A lysine stood out on one helix of our target, a response regulator transcription factor from the Terrabacteria group. In the starting antibody Fv, its charge met an aspartate from the heavy chain (HC), while a phenylalanine from the light chain (LC) lay against it.

The target sequence was: MSQKPDSEQGGRLDRLTSREREILECIVGGQSNKEIAATLLISEKTVKNHVSNILRKLELADRTQAAIYALKRGVAGRRLNE

The starting Fv was: VH: QVQLQESGPGLVKPSETLSLTCTVSGGSIKSSYVYWGWIRQPPGKGLEWIGSIIYGGDPDYNPSLKSRVTISVDTSKNQFSLKMNSMTAADTAVYYCARSEIIITSSGGLPLIIFLDYWGQGTLVTVSS VL: QSALTQPPSVSGAPGQRVAISCTGSSANFRSSNSIHWYQQLPRTAPKLLIYGNSKRPSGVPDRFSGSQSGTSASLVITGLQPEDEADYFCQSYETSNFITVFGTGTKVTVL

Every structure and every effect on binding here came from computation, with nothing measured at the bench. Numbering runs sequentially along each chain, and residues without HC or LC belong to the target. That lysine was K72, and its neighbours I68 and L71 offered a hydrophobic patch, with D62 and R79 in flanking loops. Each trial was compared with the parent, the best design up to that point.

We began with HC I54->F and HC I104->L, and the pair ranked better. In CDR-H2, the new ring lay against Q65, as the isoleucine had. In CDR-H3, the leucine moved from T64 to A67. The pose shifted, bringing HC I102 onto I68 and giving HC Y33 a backbone hydrogen bond with D62, while those with Q65 and R79 disappeared. Better hydrophobic fit may have helped, though neither substitution could be credited alone. Both were kept.

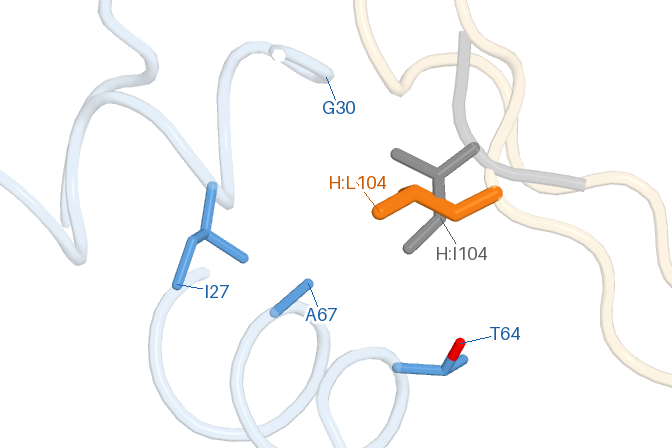
HC I104->L is shown near I27, G30, T64 and A67, with the old side chain gray, the new one orange and target residues blue. Here and below, any dashes link polar atoms that lie close in one sampled model; some don't hold up in repeat predictions, and the text doesn't count them.

With HC T105->S and HC P111->Y, both in CDR-H3, the design was expected to be a stronger binder. The threonine had only grazed G30, and neither new residue held a steady contact. The effect was probably indirect, since removing a proline frees the backbone. HC S106 settled against G30 and HC G108 made a backbone hydrogen bond with R79, although HC L110 left L71. This became the parent.

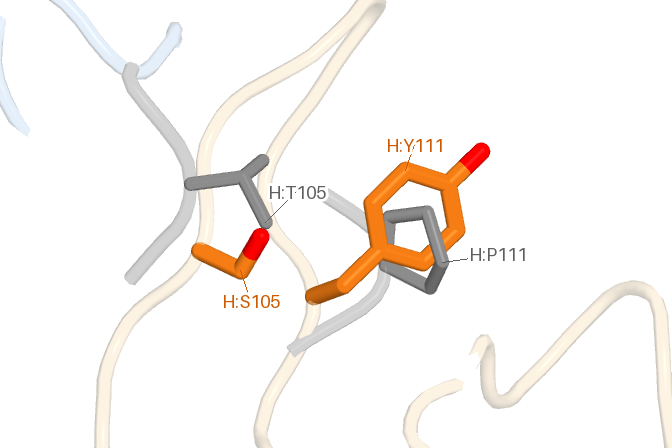
HC T105->S and HC P111->Y are shown, with no target residue close enough to draw.

HC L112->S, on its own, ranked far worse. This CDR-H3 leucine had rested on I68, and with serine the complex could no longer be placed reliably. A small polar side chain presumably left the hydrophobic patch uncovered. The leucine stayed.

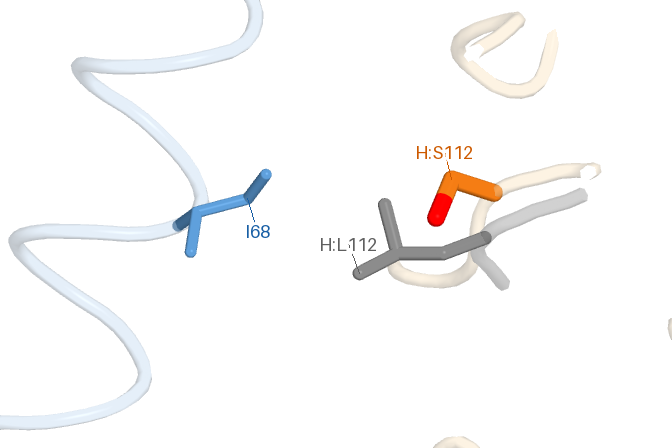
HC L112->S is shown beside I68, with the variant laid onto the parent's pose.

The next trial paired HC D58->N with HC L110->F, giving what was expected to be a weaker binder. The CDR-H2 aspartate had formed salt bridges with K72 and R73, whereas neutral asparagine found no lasting partner. The phenylalanine did reach L71, which the leucine had only brushed, but the pose moved and contacts with T64 and R79 went. Losing the charge was a plausible cause, and neither substitution was kept.

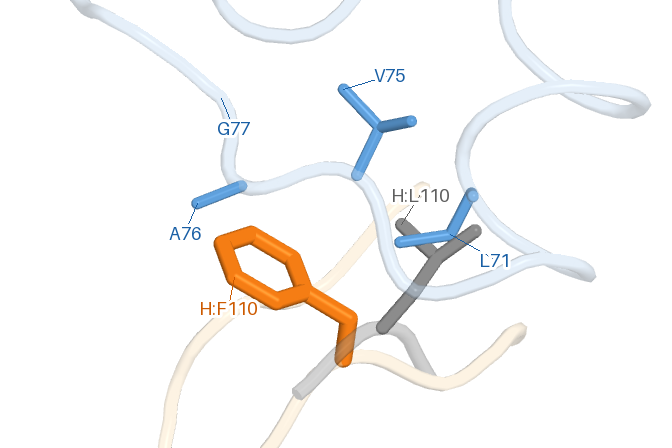
HC L110->F is shown with L71, V75, A76 and G77, with the old binder laid onto the new pose.

HC S32->D together with HC L104->F ranked worse. The CDR-H1 serine had sat against D62, so aspartate there put two negative charges side by side, likely at a cost. The phenylalanine touched A67 where the parent's leucine touched T64, and HC G108 lost its bond with R79. The parent stood.

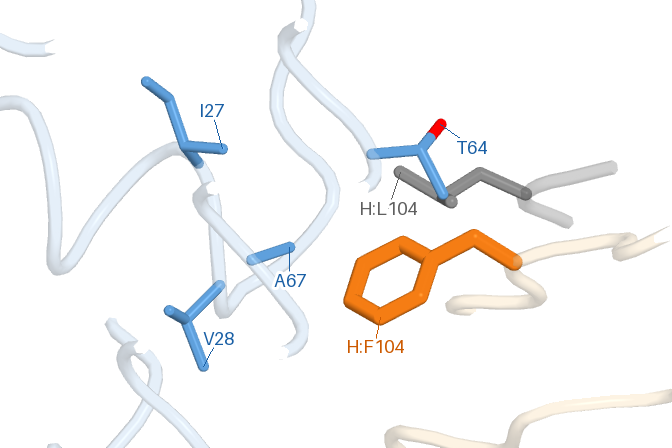
HC L104->F is shown among I27, V28, T64 and A67.

A weaker binder was also expected from HC S32->I with HC Y33->F. Isoleucine still touched D62, but phenylalanine kept only T64, giving up the tyrosine's packing and backbone hydrogen bond with D62. Two nonpolar side chains were probably poor company for a carboxylate, and both were dropped.

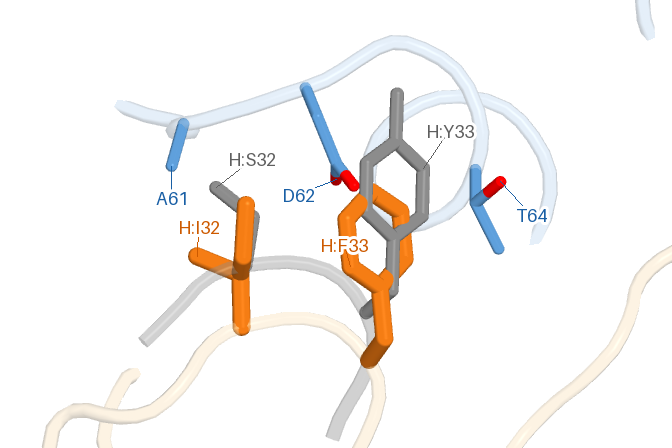
HC Y33->F and HC S32->I are shown near A61, D62 and T64.

Combining HC K30->S with HC F54->I produced a design that ranked worse. HC position 30 had no steady contact either way. The restored isoleucine only skimmed Q65 and I68, where the ring had leaned on Q65. New contacts elsewhere with Q65, L71 and K72 did not compensate. This suggested that the ring was useful, without isolating it, and the parent was retained.

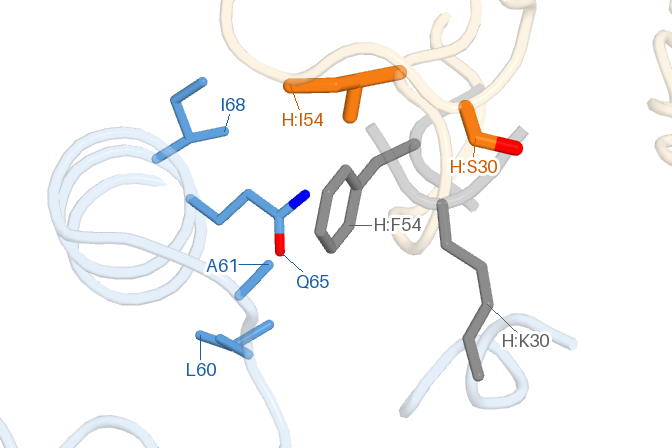
HC F54->I and HC K30->S are shown with L60, A61, Q65 and I68.

Then came HC G57->E, which was expected to be a stronger binder. The CDR-H2 glycine had merely grazed K4. Glutamate lay along K72 and formed a salt bridge with R73, its length and charge apparently suiting this basic pair. As the pose shifted, HC D58 gave up its R73 bridge and gained a backbone hydrogen bond with K72, and HC F54 moved from Q65 onto I68 and K72. The glutamate was carried forward.

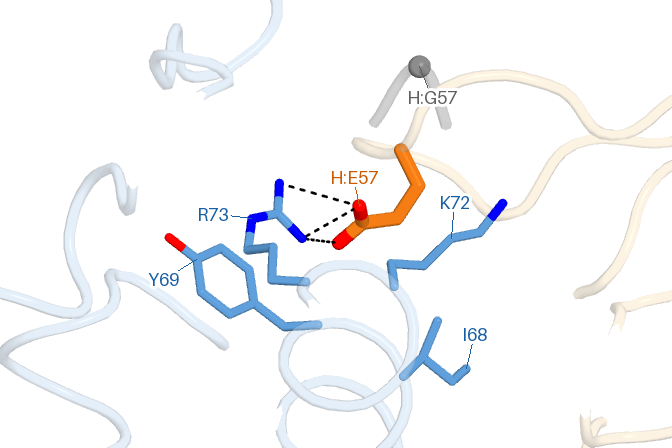
HC G57->E is shown with I68, Y69, K72 and R73, with the old binder laid onto the new pose.

HC Y55->W with LC F98->V ranked far worse. The tryptophan lost the tyrosine's contact with Q3. In CDR-L3, the phenylalanine had covered L71 and K72, while the shorter valine scarcely reached K72. The binder shifted, making some new contacts but losing the HC S32 hydrogen bond to D62 and the HC F54 contact with I68. The missing LC ring may have mattered most, though the two substitutions were not separated. Neither was kept.

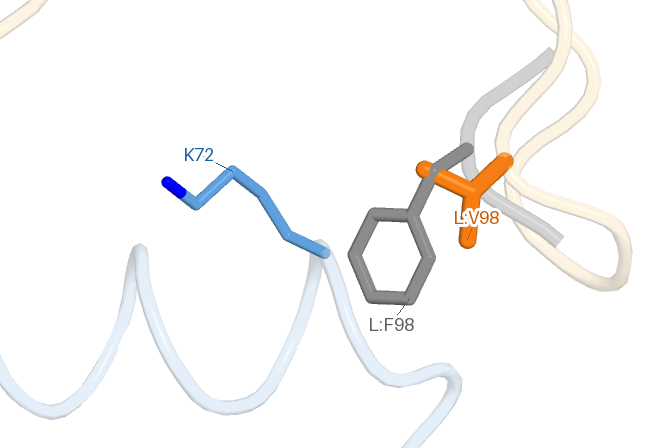
LC F98->V is shown beside K72, with the old binder laid onto the new pose.

The single substitution HC G108->Q gave a design expected to be a weaker binder. Both residues only brushed R79, so their own contacts explained little. HC L110 came off G30, hinting that the loop relied on glycine's flexibility. Glycine remained.

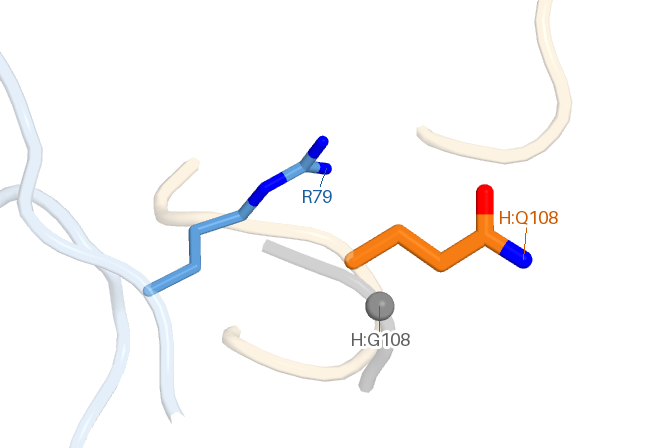
HC G108->Q is shown next to R79.

Removing two hydroxyls, through HC Y33->F and HC Y55->F, ranked worse. HC F33 again kept T64 but lost the hydrogen bond and packing with D62. HC F55 let go of Q3, and the backbone bond between HC D58 and K72 vanished too. The lost polar contacts could account for the result, and the parent kept both tyrosines.

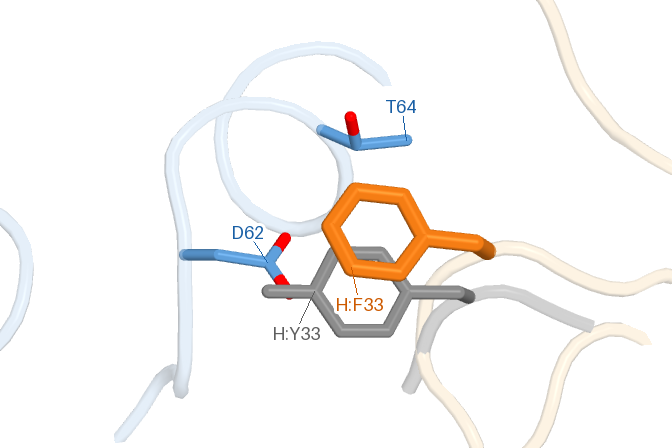
HC Y33->F is shown with D62 and T64.

HC S32->L, tested alone, was expected to be a weaker binder. Leucine preserved the contact with Q65 but could not replace the serine's hydrogen bond to D62. Farther away, HC L110 left G30 and HC L112 left I68. A small, neutral hydrogen-bond donor seemed to suit this spot, so serine stayed.

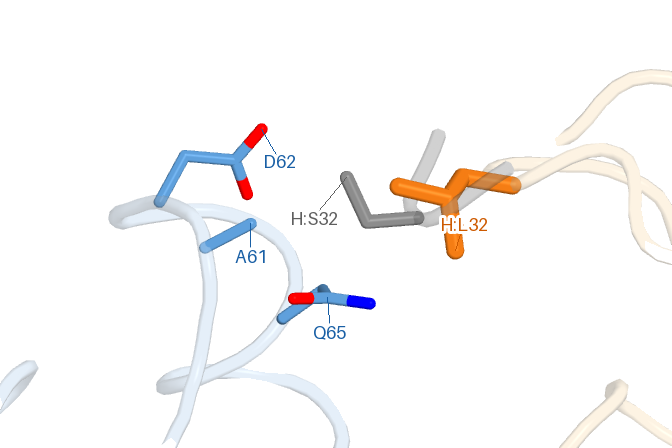
HC S32->L is shown near A61, D62 and Q65.

Three substitutions came together in HC Y33->S, HC S107->A and HC L110->E, and the design ranked better. HC S33 hardly reached D62 or T64, so the tyrosine's contacts were dispensable in this combination. HC E110 gave up the leucine's packing on V28, G30 and L71 for a backbone hydrogen bond with R79. HC A107, where serine had held no contact, made one too, as did HC S105. In the shifted pose, HC Y111 reached V28 and HC F54 returned from K72 to Q65. The gathering of CDR-H3 around R79 probably outweighed the losses, though no single substitution could claim it. All three entered the parent.

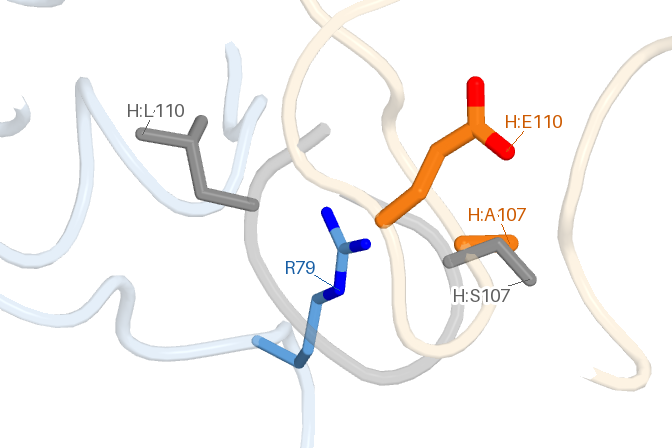
HC L110->E and HC S107->A are shown with R79, with the old binder laid onto the new pose.

With HC L112->H, the design ranked worse. Leucine had covered I68 and L71. Histidine kept L71, touched A67 and hydrogen-bonded to the V28 backbone, but left I68, while HC Y111 lost L71 and A76. Even with added contacts at G30, Q31 and R63, a polar residue again seemed a poor match for this patch. Leucine was retained.

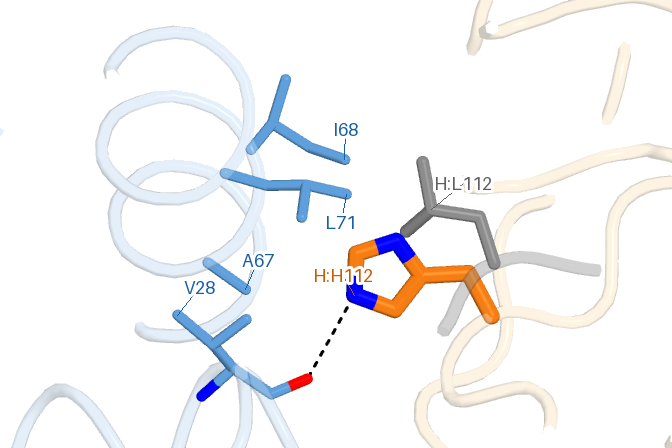
HC L112->H is shown among V28, A67, I68 and L71.

HC S105->N with HC S106->T was expected to be a weaker binder. Asparagine kept the backbone hydrogen bond with R79, and threonine pressed on G30, which serine had only grazed. Another R79 bond passed from HC G108 to HC G109. These contacts did not explain the decline, and both serines stayed.

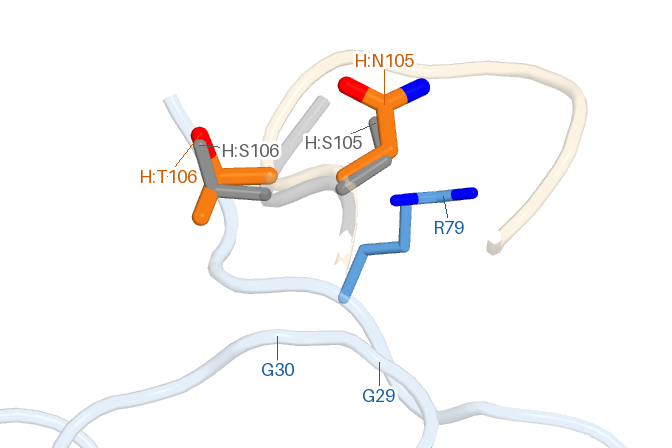
HC S105->N and HC S106->T are shown near G29, G30 and R79.

The best design overall carried HC Y33->S, I54->F, G57->E, I104->L, T105->S, S107->A, L110->E and P111->Y, with the LC unchanged. It ranked far better than the start, and its interface was predicted with confidence.

Its sequence was: VH: QVQLQESGPGLVKPSETLSLTCTVSGGSIKSSSVYWGWIRQPPGKGLEWIGSIFYGEDPDYNPSLKSRVTISVDTSKNQFSLKMNSMTAADTAVYYCARSEIILSSAGGEYLIIFLDYWGQGTLVTVSS VL: QSALTQPPSVSGAPGQRVAISCTGSSANFRSSNSIHWYQQLPRTAPKLLIYGNSKRPSGVPDRFSGSQSGTSASLVITGLQPEDEADYFCQSYETSNFITVFGTGTKVTVL

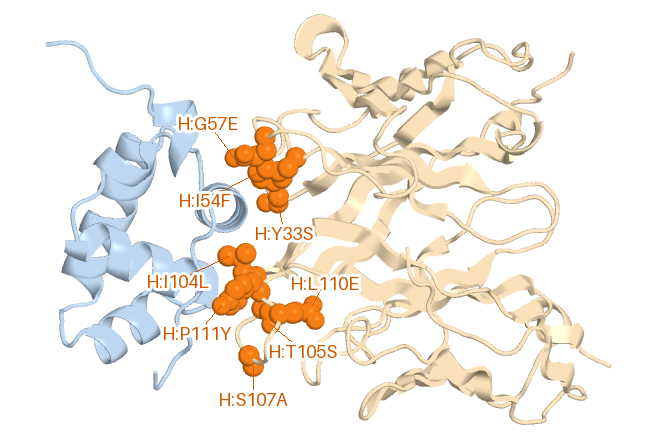
The whole final complex is shown with the target pale blue, the binder pale orange and side chains that differ from the start as orange spheres.

So what did this target want? The predictions favored hydrophobic cover over I68 and L71, most clearly from HC L112, supported by HC F54, HC I102 and LC F98. HC L104 lay on A67, and HC Y111 spread across V28, L71 and the loop around A76. They favored acids facing the basic pair, with HC E57 at R73 and HC D60 at K72, and a small neutral donor, HC S32, at D62. At R79, they favored a CDR-H3 shaped for backbone hydrogen bonds through HC S105, A107, G108 and E110.

The clearest things to avoid were a polar residue at HC 112, a bulky hydrophobe at HC 32 and replacing glycine with glutamine at HC 108. Less certainly, because they were tested only in pairs, the predictions also disfavored an acid beside D62, phenylalanine at HC 33, neutralizing HC D58 and shrinking LC F98.